Editing a minibinder against an AraC family regulator from Glaesserella parasuis

The chemical problem at this site is to cover a spread of aromatic and aliphatic side chains while also satisfying the backbone hydrogen-bonding groups of a beta strand. The target is an AraC family transcriptional regulator from Glaesserella parasuis, possibly just one domain of it. All structures and changes in binding here come from computation, not experiment.

Target sequence: MHTLIQEMLGFLQKDEALELPEVGLTLYRCDTPIPQVSYLQEPAVCFILRGQKTVYWGENCLSYGDGQYMCYSVELPITSEVLGASENYPYVGIQMKLNAPPFYCN

Starting binder, 71 residues: MKKFKKKLEKRIKDENGEVPIELFMPLDEDFTKEDLAEAMVQAYVDYEGDEEYSEEQKEEFKERILKALRI

The predicted pose of the binder on its target:
Amino acid sequence: MHTLIQEMLGFLQKDEALELPEVGLTLYRCDTPIPQVSYLQEPAVCFILRGQKTVYWGENCLSYGDGQYMCYSVELPITSEVLGASENYPYVGIQMKLNAPPFYCN
Amino acid sequence: MKKFKKKLEKRIKDENGEVPIELFMPLDEDFTKEDLAEAMVQAYVDYEGDEEYSEEQKEEFKERILKALRI
């Protein structure tokens, strides 16, 4: 895990979201805290390689990170936040779209 | 895909008993780029229906992911 995290940190600029559309991935590096943002989460898998993310939906709240991943199987209105991100300990994540064209299309 | 193991940690049900969110924890804290790619493929085929894809198609998708994640 730490080798992949270091590769990602060398690859991504600070606070970058980099799309790899050929495989439906978005790579995230966050060096500053992200306060609550609400959006319609499309079906996807969110992998957190380093750091923590908190997600709110309805009356639920769940924090996860550090090698955990969350699968969203439907479109779902959520609010998320990444409060622990810093330059000394950047958040590193990957989101994979599930409702995008399969890997054969790219 | 037989080497990747995952542990379902939490399943969240909505008012209709459907499960829109599942949280997973990998069994190995030192998982590799290949382990990540295997998890991605498995999540995708689980969403699409496992019977829709051959083992050869799953391997091809994994290789495309690994290629995309190289520097």

The binder pairs its second strand with target Y69, C71 and S73, and lays its first helix across target F47, M96 and L98. Each round edits the parent, meaning the best binder so far.

Round 1 is A43->I in the first helix, where the alanine only grazes target V45, M96 and L98. Predicted affinity is higher, and this becomes the parent. The isoleucine contacts target F47, Y69 and M96, so the larger branched side chain probably fills nonpolar space that a methyl group leaves empty.

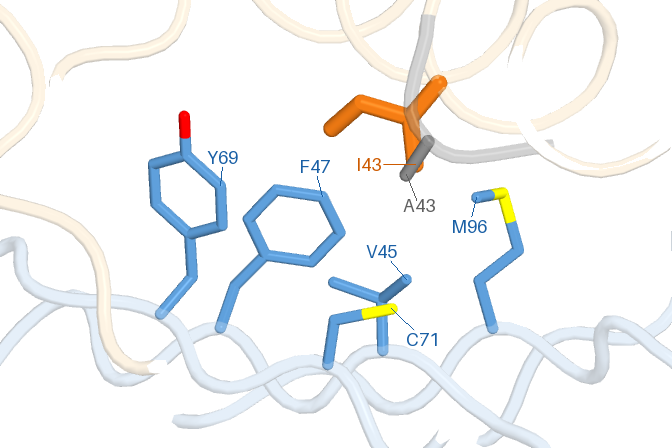
A43->I among target V45, F47, Y69, C71 and M96, with the old side chain gray, the new one orange and target residues blue. Only one of the repeated predictions is pictured each time, with dashes for its possible hydrogen bonds; only those that persist from model to model count as bonds in the text.

Round 2 combines Y44->F + R64->H. The first-helix tyrosine rests on target L98, P102 and F103, while the second-helix arginine skims V23 and F103. The pair is predicted to be neutral, so the parent stays. F44 keeps target L98 and P102 but loses F103, and H64 remains peripheral. Apparently neither the hydroxyl nor the arginine is essential, though opposing effects could cancel.

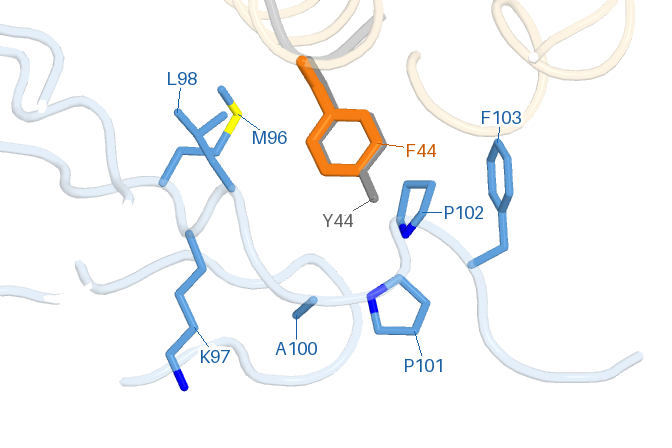
Y44->F beside target L98, P102 and F103.

Round 3 tries P26->N in the loop after the second strand, where proline lies against target G67 and Q68. The variant underperforms in silico and is dropped. Asparagine only brushes target D66, G67 and Q68, and binder L23 also loses Q68. The proline ring may both supply contact surface and hold the loop in shape.

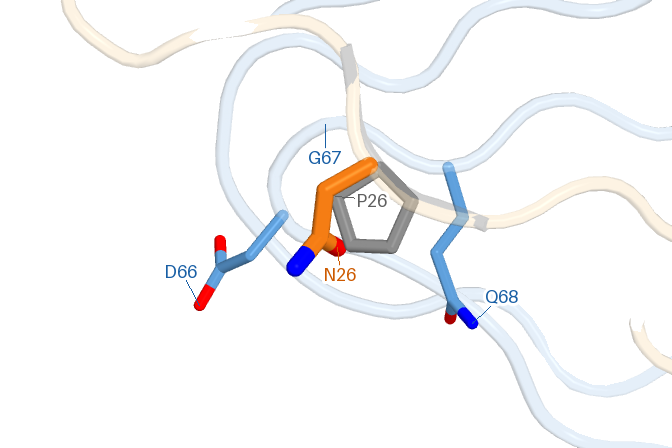
P26->N near target D66, G67 and Q68.

Round 4, L23->F, replaces a second-strand leucine nestled against target Y64, Q68 and M70. This is a poorer predicted binder. The phenylalanine makes only glancing contact with target Y69 and M70, and binder E9 loses its hydrogen bond to target Q68. A rigid ring seems the wrong shape here, hydrophobic as it is.

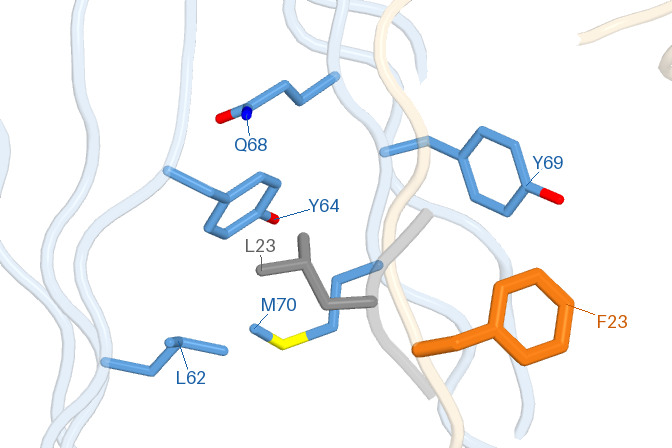
L23->F with target L62, Y64, Q68, Y69 and M70.

Round 5 is P20->E, at a second-strand proline whose backbone hydrogen-bonds to that of target S73. The edit is predicted to weaken binding. The pose shifts, E20 pairs with target C71 instead, and binder I21 loses target W57 and Y72. A charge may be hard to accommodate at this end of the strand, although the shift makes the cause difficult to pin down.

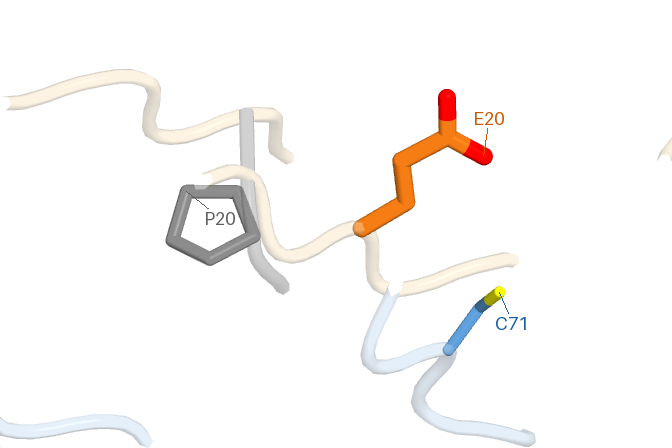
P20->E near target C71, with the old binder laid onto the new pose.

In round 6, M25->G removes a loop side chain that is only loosely in touch with target G67, Q68 and Y69. Predicted affinity is about the same, and the parent is retained. Glycine just grazes target Q68, suggesting that the methionine contributes little.

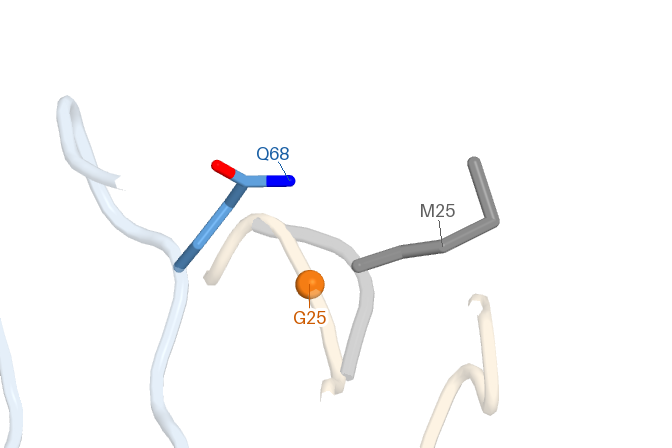
M25->G beside target Q68.

Round 7 makes L27->A in the same loop. The leucine contacts target M1 and Y69 and shares a backbone hydrogen bond with G67. Predicted affinity is lower. Alanine scarcely reaches target M1 and G67, and the hydrogen bond is gone, so leucine's bulk probably seats the loop where its backbone can pair.

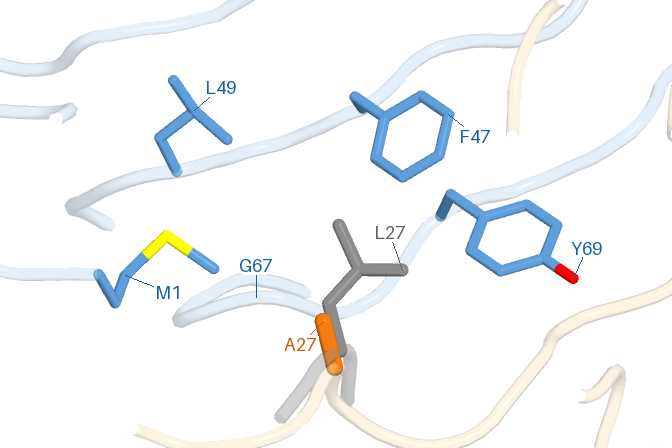
L27->A with target M1, F47, L49, G67 and Y69.

Round 8 pairs P26->D + R70->K. The loop proline sits on target G67 and Q68, and the second-helix arginine hardly meets F11. Together they are predicted to be deleterious. D26 keeps only a faint contact with target G67, while K70 stays as marginal as the arginine. Round 3 makes the proline's loss the likelier cause, but the edits are not separated.

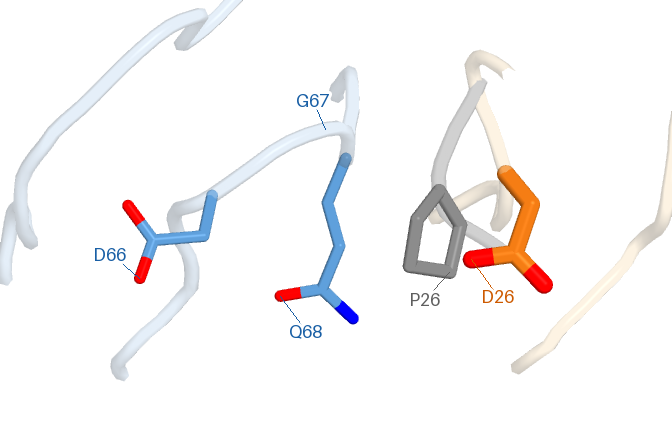
P26->D near target D66, G67 and Q68.

Round 9 brings Y44->F + E48->N, both in the first helix. The tyrosine touches target L98, P102 and F103, and the glutamate has no consistent partner. The combination outperforms the parent in silico and replaces it. F44 retains target L98 and P102, while N48 forms a hydrogen bond to the L98 backbone. An amide can donate such a bond where a carboxylate cannot, which is a plausible explanation, but neither edit is tested alone.

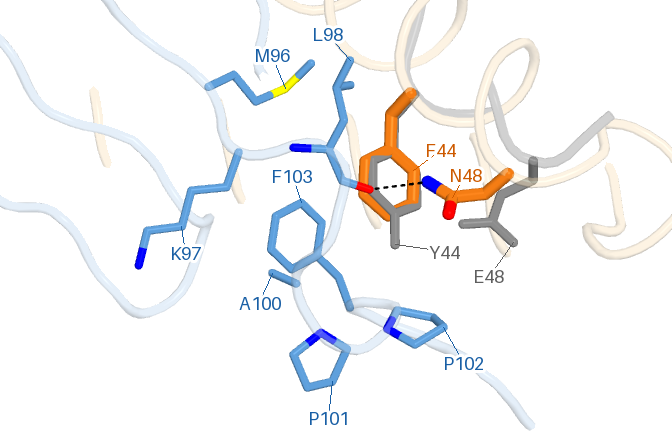
Y44->F + E48->N along the target stretch from M96 to F103.

Round 10 is K33->R, at a first-helix lysine that leans on target L4 and forms a salt bridge with E7. Predicted binding is essentially unchanged, so lysine stays. Arginine makes both contacts too, as expected of another long, positively charged side chain.

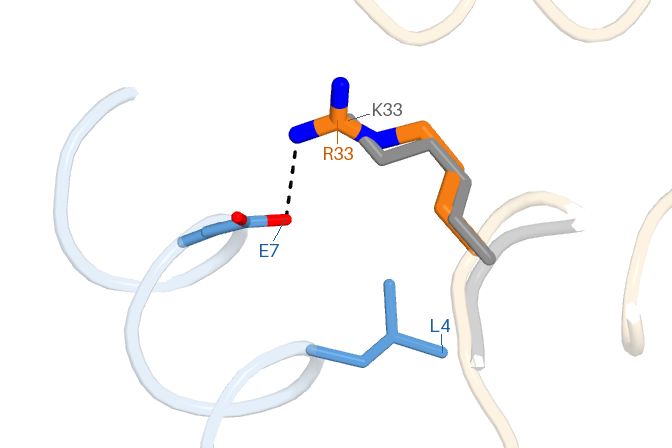
K33->R with target L4 and E7.

Round 11 applies P26->N to the current parent, whose proline still contacts target G67 and Q68. This time the variant is a far poorer predicted binder. Asparagine merely skims target G67, and the binder's K6 loses target Y69 while its I12 loses N60 and L62. These distant losses suggest that the proline helps position more than its own loop.

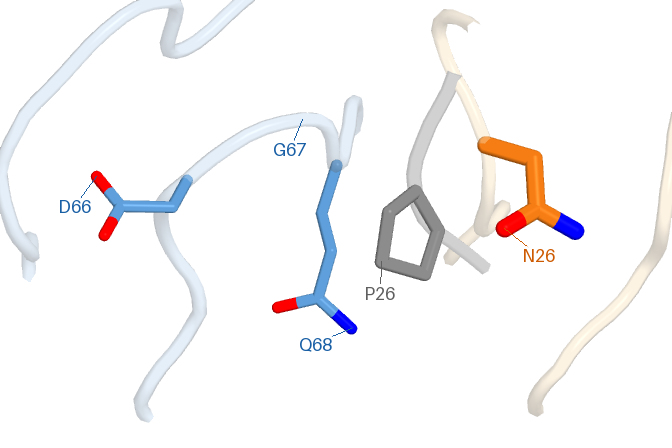
P26->N in the updated parent, near target D66, G67 and Q68.

Round 12, E22->Q, neutralizes a second-strand residue that pairs with target C71 through its backbone. The edit is predicted to weaken binding. Glutamine keeps that pairing, although binder I12 loses target N60 and L62, and binder P20 loses W57. The contacts at position 22 itself do not explain the result.

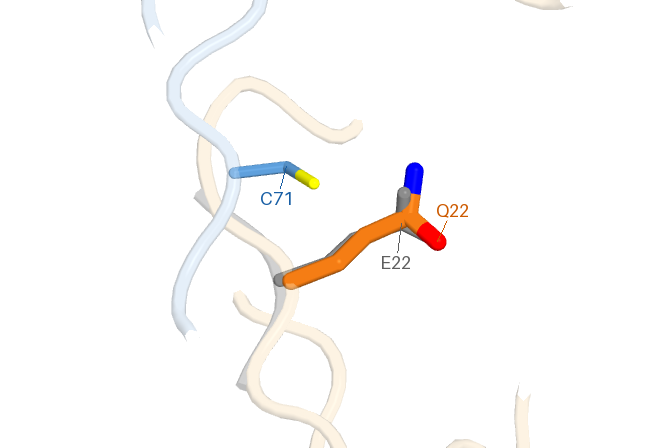
E22->Q beside target C71.

Round 13 tries P20->V. In this parent the proline touches target W57 and L76 and pairs with the S73 backbone. The edit is predicted to strengthen binding and is carried forward. Valine preserves those contacts and adds target V74. It suits a strand and, unlike glutamate, is nonpolar, which probably matches these hydrophobic neighbors.

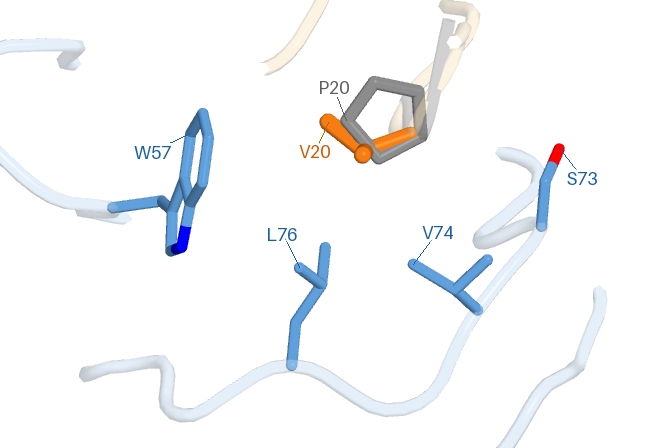
P20->V with target W57, S73, V74 and L76.

Round 14 trims the first strand with I12->A, where isoleucine contacts target W57 and N60. The variant performs about as well as the parent in silico and is not adopted. Alanine still reaches target W57, and binder I21 takes over from V20 against that ring, perhaps compensating for the lost bulk.

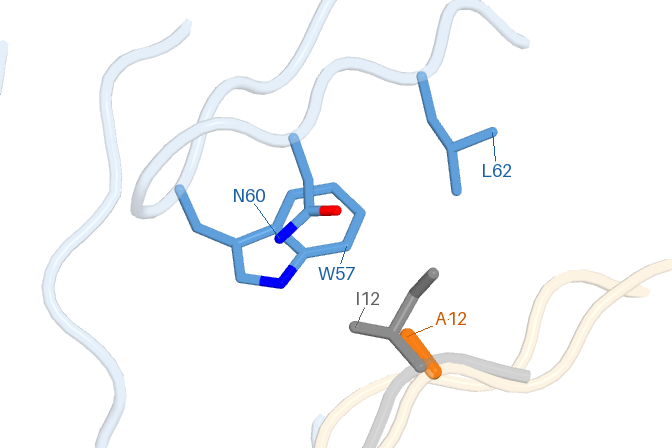
I12->A near target W57, N60 and L62.

Round 15 is I43->E, at the first-helix isoleucine now set against target V45, F47 and Y69. Predicted affinity is lower. Glutamate touches target V45, Y69 and C71 and even hydrogen-bonds to Y69, but it loses F47, and binder P26 leaves target G67 and Q68. The new bond probably cannot repay the cost of putting a charge in a nonpolar patch.

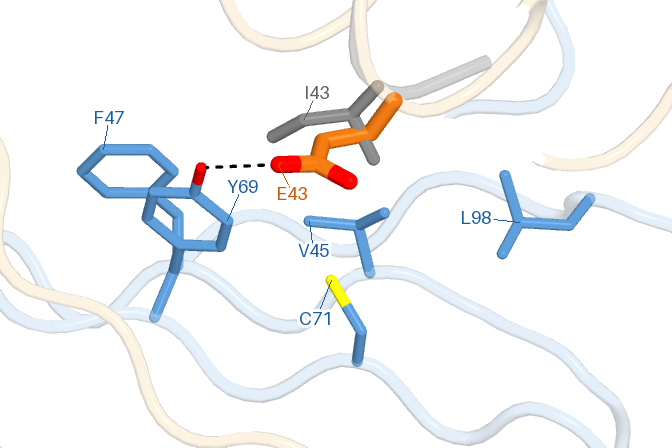
I43->E among target V45, F47, Y69, C71 and L98.

Round 16, E9->D, shortens a first-strand side chain that hydrogen-bonds to target Q68. The edit is predicted to be neutral, leaving the parent in place. Aspartate makes the same bond, so either length appears to serve.

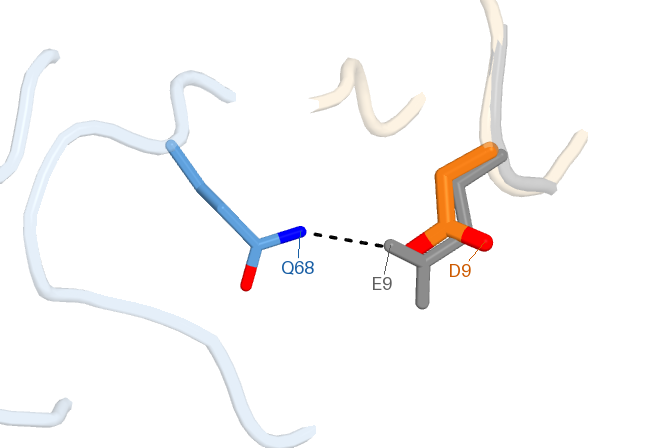
E9->D beside target Q68.

The best design overall comes from round 13 and carries P20->V + A43->I + Y44->F + E48->N. Its predicted affinity is far higher than the starting binder's, and its interface is modelled with confidence.

Final binder: MKKFKKKLEKRIKDENGEVVIELFMPLDEDFTKEDLAEAMVQIFVDYNGDEEYSEEQKEEFKERILKALRI

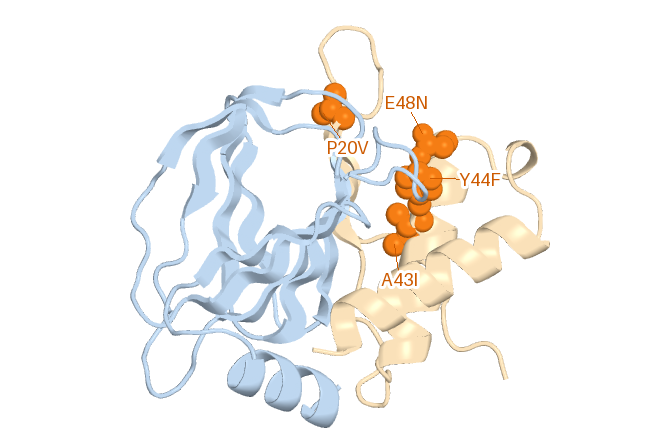
The final complex, with the target pale blue, the binder pale orange and side chains that differ from the start as orange spheres.

For this target, the predictions favor a binder strand whose positions 20, 22 and 24 pair with target S73, C71 and Y69. They favor valine at 20 beside target W57, V74 and L76, glutamate at 22 for unclear reasons, and leucine at 23. The following loop does best with proline at 26 against target G67 and Q68, and leucine at 27 against M1 and Y69.

On the first helix, they favor a branched hydrophobic residue at 43 against target V45, F47 and Y69, next to the untested binder M40. Phenylalanine at 44 and asparagine at 48 are favored as a pair along the target's L98 loop. Either positive residue tried suits position 33 near target E7, either acid suits 9 near target Q68, and positions 12 and 25 tolerate small residues. The changes to avoid, by these predictions, are glutamate at 20 or 43, glutamine at 22, phenylalanine at 23, alanine at 27 and a polar replacement for the proline at 26.